# Designing a nanobody against ribosomal protein L38e

Target, large subunit ribosomal protein L38e from Pentapetalae: MVCAENFCSNSCCVLLCNLQPKQIHEIKDFLLTARRPDATSVRIKKSKDVVKFKVRCSKYLYTLCVFDLQKADKLKQPLPPGLSVQDL

Starting binder, a 116-residue nanobody (VHH): EVQLVESGGGLVQAGGSLGLSCSASGLTDEVLMSGWYRQAPGKQREFVARIFFDRSADYADTVKGRFTISRDNAKNTVYLQMNSLKPEDTAVYYCSSLTLDSPTYWGQGTLVTVSS

A model of the two together, with the target as the first chain:
């Protein structure tokens, strides 16, 4: 039986893919993600030169990086009112 | 140069209806969200309604069921239909448009007066 000896198990590859966070590159995609029914919270983490918005959904933690502080402050306005927002 | 111009304000009797519009010109950035806010004399500006780029909308509890926000992308215009008006709705109404690459744009305001 050759199937059990495949060089790379699909189960292994799937598990490795699921361990990585998902990065969002466009603001519109982030806003749509934050409005998903399975979105529970947003964490905002400010660093030296970047503000990260992390949306917790059922399967993945989606992260948007914003390098402009004024732009980051603007992004708080369009967030859904029922979403838990933690400013770290 | 971007300009937002509100129109449609005026005097209306309680229980009446009034439609506001906010026309945008010179807009080059993509608009993520447009909204209506109001400020009554002696009070802070408060949220009324907002509409997102995907046309979903949120409303303040005080106006839900009475006001409707909509947009016409071809005309770059945002509308606020106000029904069942109350004297408490008397305020200066401001429209705004949120973009990420430019300052937030605000209109000059249009006065709505609801008499009993």
């Amino acid at each position: 039986m050759v199937c059990a000896e495949n060089f790379c198990s699909n189960s292994c590859c799937v598990l490795l893919c699921n361990l990585q966070p998902k990065q969002i590159h466009e603001i519109k995609d982030f806003l749509l993600t934050a409005r998903r029914p399975d979105a529970t919270s947003v964490r905002i983490k400010k660093s030296k030169d970047v503000v990260k918005f992390k949306v917790r959904c059922s399967k993945y933690l989606y992260t948007l990086c914003v390098f402009d502080l004024q732009k980051a402050d603007k992004l708080k306005q369009p967030l859904p009112p029922g979403l838990s927002v933690q400013d770290l | 140069e971007v300009q937002l111009v509100e129109s449609g304000g005026g005097l209306v009797q309680a229980g009446g209806s009034l439609g506001l519009s906010c026309s945008a010109s010179g807009l080059t950035d993509e608009v993520l969200m447009s909204g209506w806010y109001r400020q009554a004399p002696g009070k802070q500006r408060e949220f009324v309604a907002r509409i997102f780029f995907d046309r979903s909308a949120d409303y303040a509890d005080t106006v839900k069921g009475r006001f409707t926000i909509s947009r016409d992308n071809a005309k770059n215009t945002v509308y606020l239909q106000m029904n069942s008006l109350k004297p408490e709705d008397t305020a200066v109404y401001y429209c705004s448009s949120l973009t990420l690459d430019s300052p937030t744009y605000w209109g000059q305001g249009t006065l709505v007066t609801v008499s009993s």

The site on the target has two parts. One helical stretch presents the hydrophobic residues I27, L31 and L32 alongside the basic K28 and R35. Another carries K71, K74, L75 and Q77 and leads into a loop containing P78, L79, P80 and P81. The surface therefore mixes nonpolar patches with positive charges. Residues are numbered sequentially along each chain, without an antibody numbering scheme, and both chains begin with a leucine at position 32.

In the starting binder, CDR1 meets target K28 through E30 and L32. CDR2 lays F53 against target K28, L31 and L32, sets F52 between target R35 and P78, and pairs D58 with R35. CDR3 runs along the other helical stretch, with L98 against target K74 and P78 and D101 paired with target K71.

All structures and binding outcomes described here are computer predictions, not measurements. Each mutant is compared with its parent, the best design up to that point.

## 1. F53V and S102P

Swap in F53V and S102P, and the binder ends up with weaker predicted binding. In the parent, the ring of F53 covers target K28, L31 and L32, while the backbone of S102 hydrogen bonds to target K74. The mutant yields no reliable model of the complex, so its contacts are unknown. Valine offers less nonpolar surface and proline restricts the backbone, and either could be responsible. Neither replacement is kept.

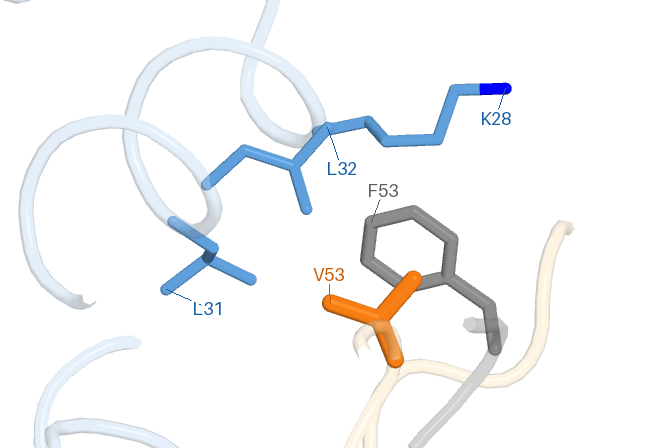
F53V in CDR2 beside target K28, L31 and L32, with the old side chain in gray, the new one in orange and target residues in blue. These views use one predicted model apiece and draw its polar contacts as dashes; the discussion ignores those that don't recur across predictions.

## 2. L100D

The L100D replacement leaves predicted affinity about the same. This CDR3 leucine rests against target I27 and L75. Aspartate gives up those contacts, and the position instead makes a backbone hydrogen bond to target K71. Elsewhere, binder L32 reaches target I27 and L31, and binder R50 meets target P78. These gains may offset the lost packing. The parent is unchanged.

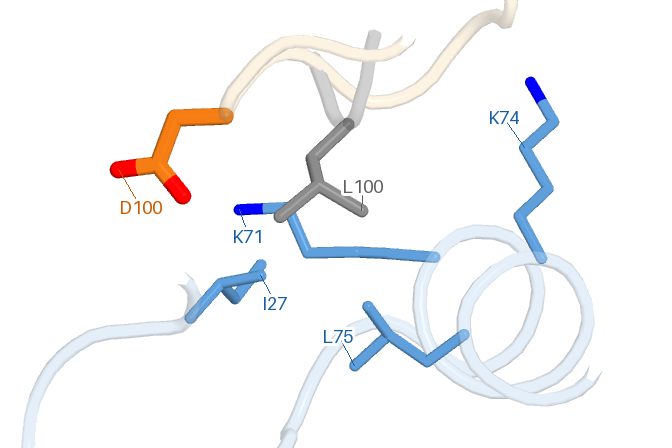
L100D with target I27, K71, K74 and L75.

## 3. L100I

If L100I is made, the binder is expected to bind about equally well. Isoleucine branches closer to the backbone than leucine does, and it only grazes target I27, K71 and K74. Since both aspartate and isoleucine are tolerated, the leucine's contacts with target I27 and L75 appear dispensable. The parent keeps L100.

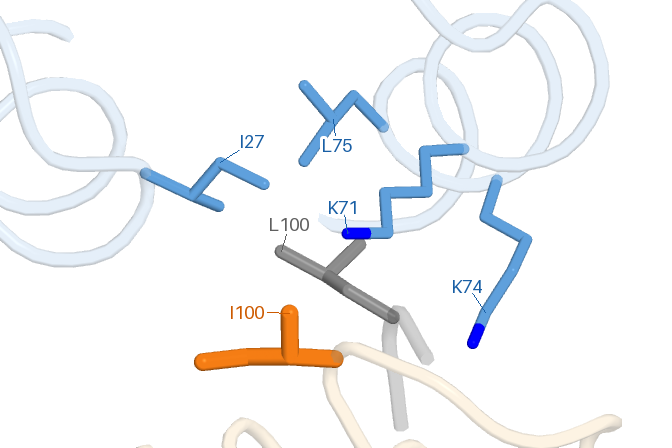
L100I with target I27, K71, K74 and L75.

## 4. S102Y

Swap in S102Y and the modelled binding stays much like the parent's. Position 102 of CDR3 hydrogen bonds to target K74 through its backbone, and tyrosine preserves that bond without adding a contact. A main-chain interaction can survive a large change of side chain, which probably explains the tolerance. S102 stays.

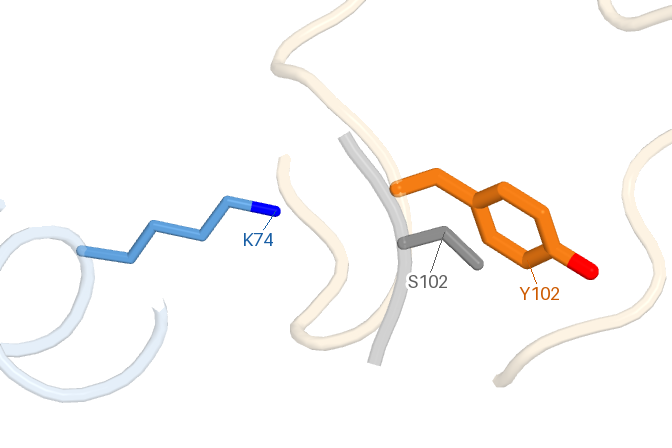
S102Y with target K74.

## 5. T99D

The T99D replacement has little effect on predicted affinity. An acid near a lysine might form a salt bridge, but here none appears. The backbone hydrogen bond from CDR3 position 99 to target K74 is lost, leaving only a glancing contact.

CDR1 also adjusts: D29 gains a backbone hydrogen bond to target K28, binder L32 meets target L31, and E30 no longer lies against K28. The gains and losses seem to cancel, and T99 is retained.

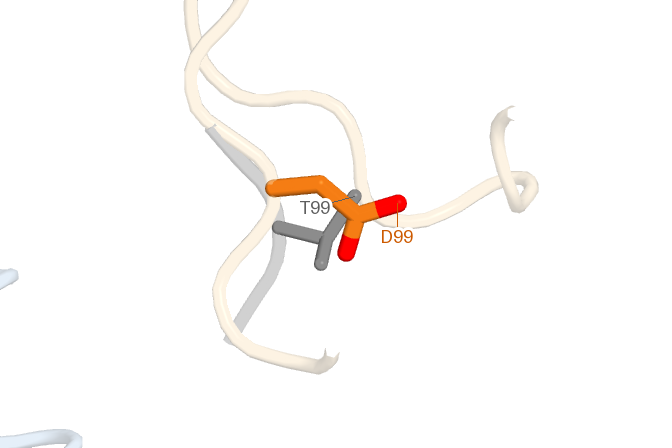
T99D, with no target residue near enough to be drawn.

## 6. E30D

If E30D is made, the binder is predicted to hold the target about as well as before. In CDR1, E30 both lies along target K28 and forms a salt bridge with it. Aspartate, one methylene shorter, keeps the salt bridge but loses the packing, which suggests that the extra length contributes little. The parent keeps E30.

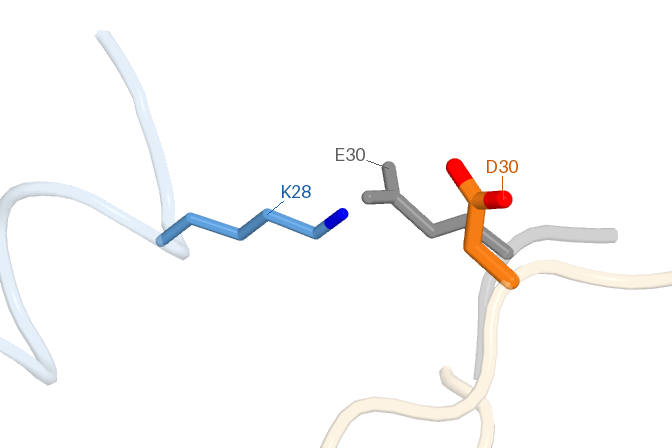
E30D with target K28.

## 7. L100F and T104P

Swap in L100F and T104P, and the result is a weaker binder by prediction. In the parent's CDR3, L100 contacts target I27 and L75, while T104 just brushes target K74. The mutant cannot be placed on the target with confidence. Position 100 accepts aspartate and isoleucine, but a phenyl ring may be too bulky, or the proline may distort the loop. The pair does not distinguish these explanations, and both replacements are dropped.

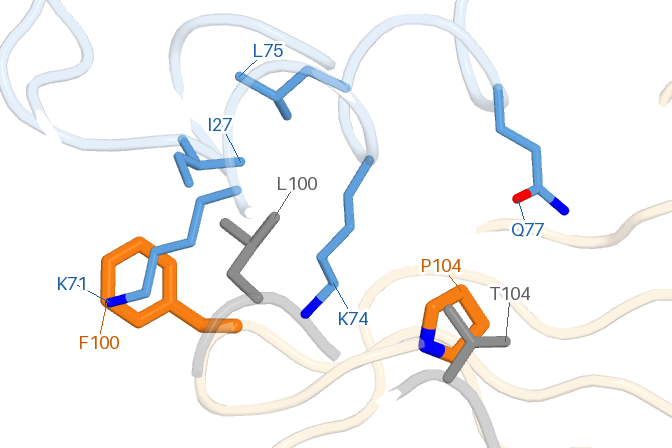
L100F and T104P with target I27, K71, K74, L75 and Q77.

## 8. F52L

The F52L replacement raises predicted affinity for the target. Leucine at this CDR2 position touches target R35 and P78, just as phenylalanine does, so an aromatic ring is not required. The new contact belongs to binder R50, which now rests against target P78.

The smaller side chain may let CDR2 settle more comfortably. However, L100D produces the same R50 contact with no net benefit, so the contacts explain the gain only in part. This mutant becomes the parent.

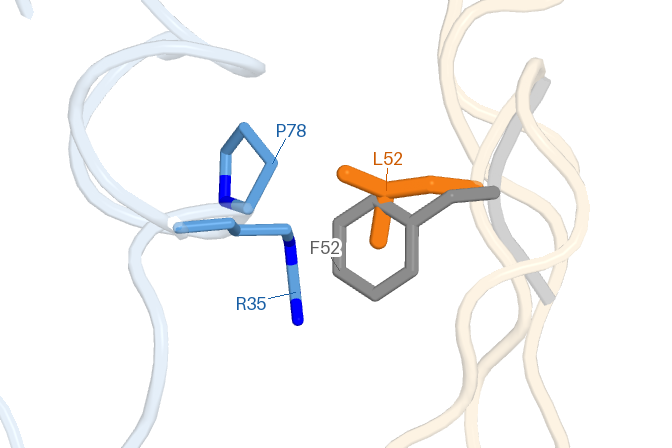
F52L with target R35 and P78.

## 9. L52I and D54L

If L52I and D54L are made together, the binder is expected to bind worse. In the parent's CDR2, L52 contacts target R35 and P78, and D54 lies against target L32. No dependable binding arrangement emerges for the mutant. Leucine would seem a reasonable neighbour for target L32, yet its shape may not suit the space, or the β-branched isoleucine may fit poorly at position 52. Neither can be blamed alone, and the parent stands.

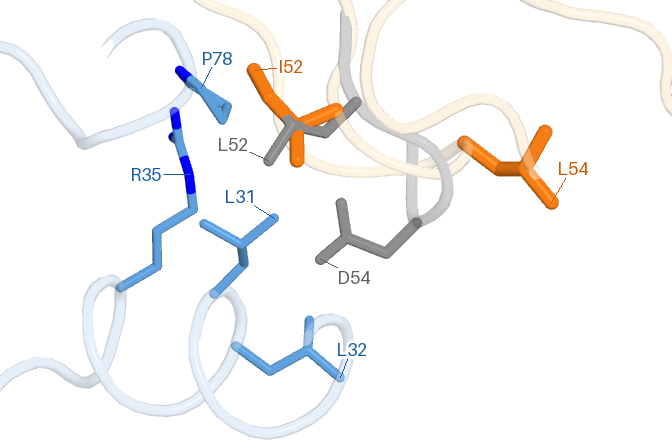
L52I and D54L with target L31, L32, R35 and P78.

## 10. L32F and L52A

Swap in L32F and L52A, and the binder's predicted grip weakens. Binder L32, in CDR1, contacts target K28 in the parent, while L52 spans target R35 and P78. Again the modelled complex is too uncertain to interpret. Alanine may leave a gap where leucine and phenylalanine both reach the target, but the simultaneous enlargement at position 32 prevents a firm assignment. The pair is discarded.

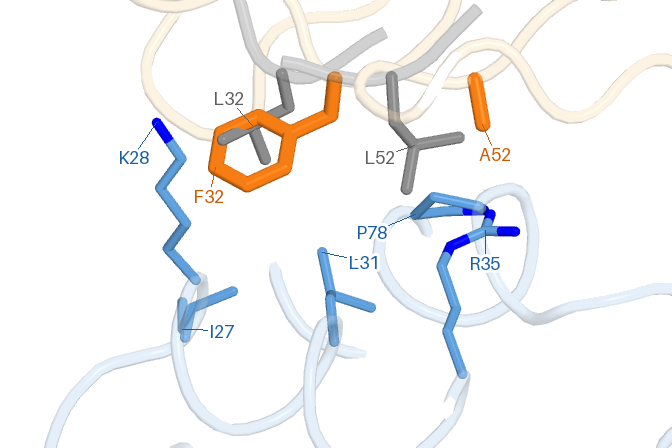
Binder replacements L32F and L52A with target I27, K28, L31, R35 and P78.

## 11. L32F and L98F

The combination of L32F and L98F boosts predicted affinity. Where binder L32 touches only target K28, F32 extends over I27, K28 and L31. In CDR3, F98 meets target K74, Q77 and P78, as L98 does in the current parent. Nearby, binder L100 exchanges a backbone hydrogen bond to K74 for packing against it.

Broad rings plausibly suit these surfaces, which include aliphatic side chains, a proline ring and the hydrocarbon stems of lysines. The credit cannot be divided from this mutant alone, but F32 is evidently acceptable here, which casts more suspicion on L52A in mutant 10. Both replacements enter the parent.

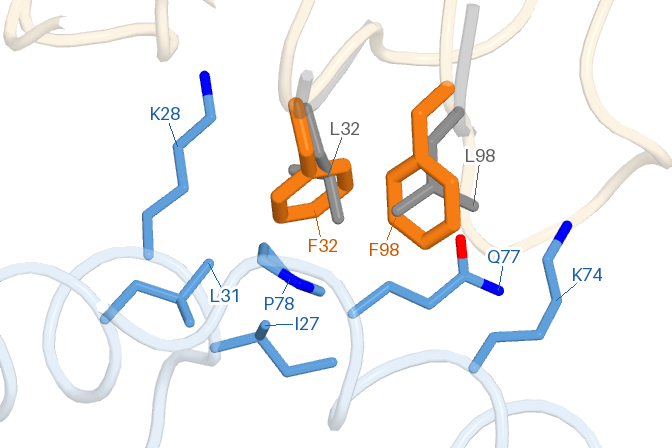
Binder replacements L98F and L32F with target I27, K28, L31, K74, Q77 and P78.

## 12. F98Y

If F98Y is made, the binder is predicted to bind the target worse. Tyrosine keeps the contacts with target K74, Q77 and P78 and adds a hydrogen bond to the backbone of K74, so the contacts alone do not explain the decline. One possibility is that the hydroxyl costs more to strip of water, or to accommodate, than its bond repays. An added hydrogen bond is not necessarily a net gain. F98 stays.

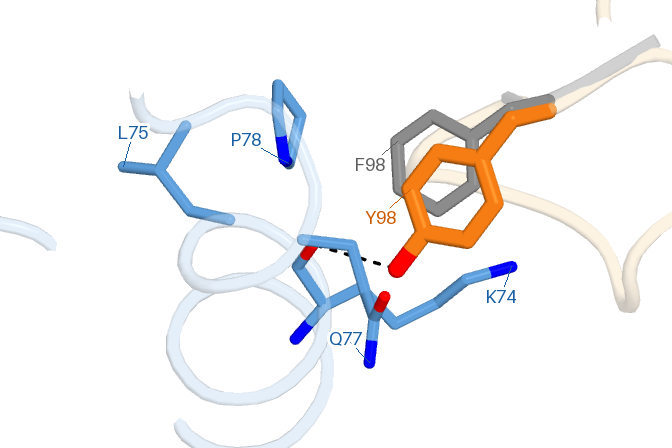
F98Y with target K74, L75, Q77 and P78.

## 13. D54M

Swap in D54M and the binder ends up stronger in the prediction. Aspartate at this CDR2 position holds a charged group against the hydrophobic target L32. Methionine keeps that contact and extends to target L31 and R35.

A long, flexible, nonpolar side chain probably follows this face of the helix better than a short acid does. Hydrophobicity may not be the whole explanation, since the mutant carrying D54L fares worse, although it also carries L52I. M54 joins the parent.

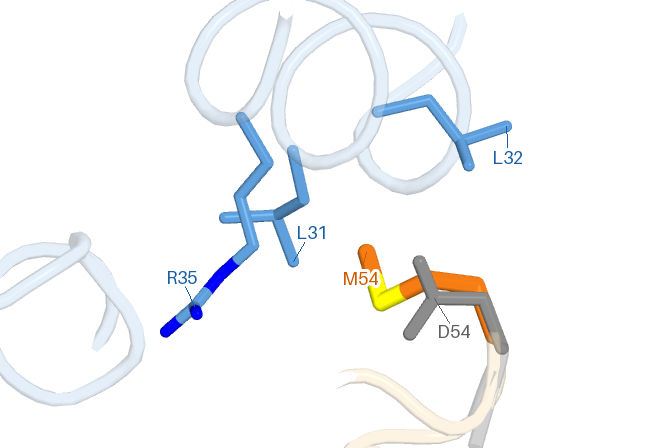
D54M with target L31, L32 and R35.

## 14. D29E and F32I

The D29E and F32I replacements together cut predicted affinity sharply. Position 29 of CDR1 makes no persistent contact with either acid. At position 32, isoleucine abandons target I27, K28 and L31 and touches P78 instead.

The disturbance spreads. Binder E30, M33 and F53 lose their packing against target K28, Q77 and L32, respectively. New contacts, from binder L52 to target L31, binder R55 to target L32 and the L100 backbone to target K74, do not compensate. Loss of the F32 ring is the likelier cause, though D29E is not tested separately. Neither replacement is kept.

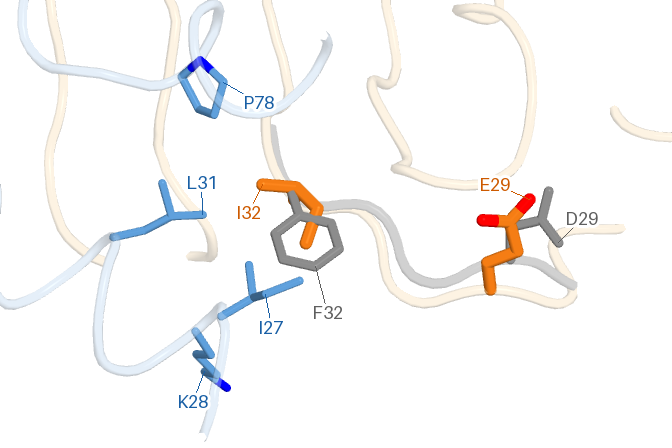
F32I and D29E with target I27, K28, L31 and P78.

## 15. D101E

If D101E is made, the binder should bind about equally well, according to the prediction. Both acids at this CDR3 position form a salt bridge with target K71. As at position 30, the flexibility of the lysine partner probably absorbs the difference in length. The parent keeps D101.

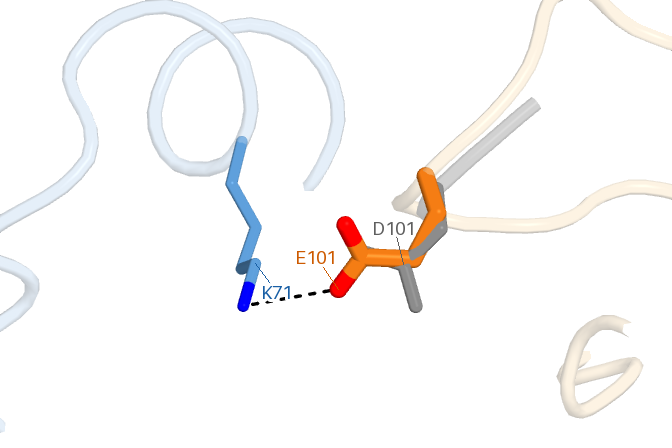
D101E with target K71.

## 16. S56G and S102G

Swap in S56G and S102G, and predicted binding becomes far weaker. In CDR2, S56 now rests against target R35, which glycine scarcely reaches. In CDR3, G102 preserves the backbone hydrogen bond to target K74. Binder L100 gains contact with target L75, but binder M33, R50 and M54 lose their packing against target Q77, P78 and R35, respectively.

Glycine increases backbone freedom, so either replacement could loosen its loop. The losses around R35 point toward S56G, but tolerance of tyrosine at position 102 does not establish tolerance of glycine. Both serines are retained.

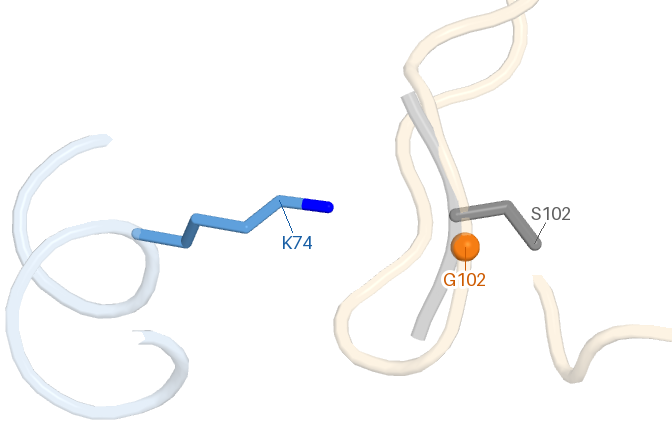
S102G with target K74.

## 17. F98L

The F98L replacement lowers predicted affinity. Leucine still touches target K74 and Q77 but no longer reaches P78. Binder R50 also loses P78, while binder L52 gains it.

This reversion isolates one half of mutant 11 and shows that F98 contributes to predicted binding, at least in the present parent. With F98Y, it suggests that the position prefers a broad ring without a polar tip. F98 stays.

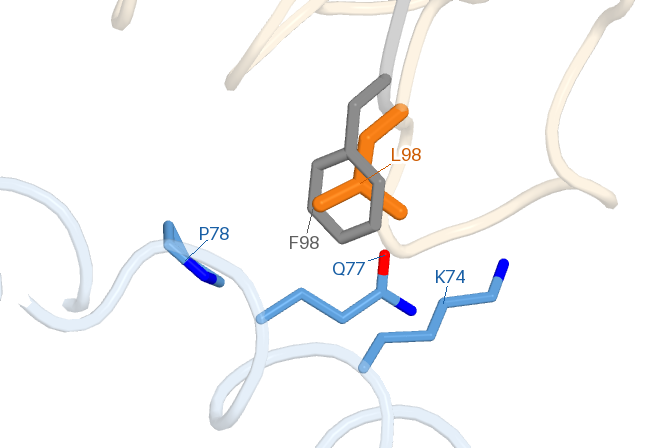
F98L with target K74, Q77 and P78.

## The resulting design

Best sequence: EVQLVESGGGLVQAGGSLGLSCSASGLTDEVFMSGWYRQAPGKQREFVARILFMRSADYADTVKGRFTISRDNAKNTVYLQMNSLKPEDTAVYYCSSFTLDSPTYWGQGTLVTVSS

This is mutant 13, which carries L32F, F52L, D54M and L98F. It is predicted to bind far better than the starting nanobody, although confidence in its modelled interface is only moderate.

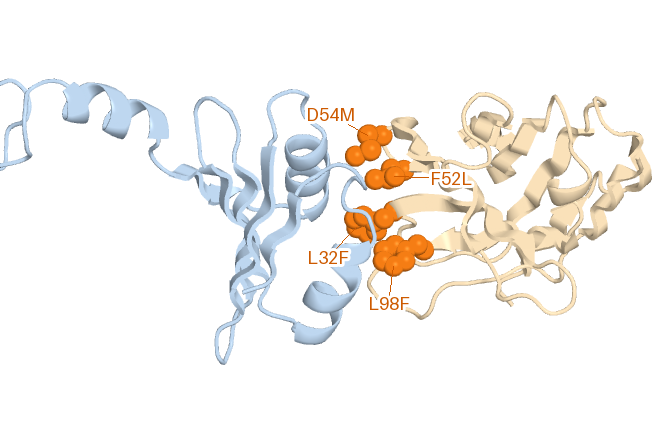
The whole final complex, with the target in pale blue, the binder in pale orange and side chains that differ from the start as orange spheres.

## What the target wants from a binder

The predictions favor well-fitted nonpolar side chains on both parts of the site. Binder F32, F53 and M54 together cover target I27, K28, L31, L32 and R35, while F98 covers target K74, Q77 and P78. Single replacements support a flexible methionine over aspartate at 54, phenylalanine over leucine or tyrosine at 98, and leucine over phenylalanine at 52. The case for rings at 32 and 53 rests on contacts and paired replacements, and is less certain.

Polar contacts surround this core. Binder positions 30, 58 and 101 supply acids for target K28, R35 and K71, with either acid serving at 30 and 101. Binder R50 hydrogen bonds to the backbone of target Q77 and L79, despite lying near the like charge of R35. Positions 99, 100 and 102 tolerate the single replacements tried, but none improves predicted binding.

The predictions argue against a hydroxyl on the ring at 98. More tentatively, because the evidence comes from pairs, they disfavor smaller branched residues at 32 and 53, alanine or isoleucine at 52, prolines at 102 and 104, and glycines at 56 and 102. What they favor is close nonpolar coverage of the target's helices and P78, with the surrounding salt bridges preserved.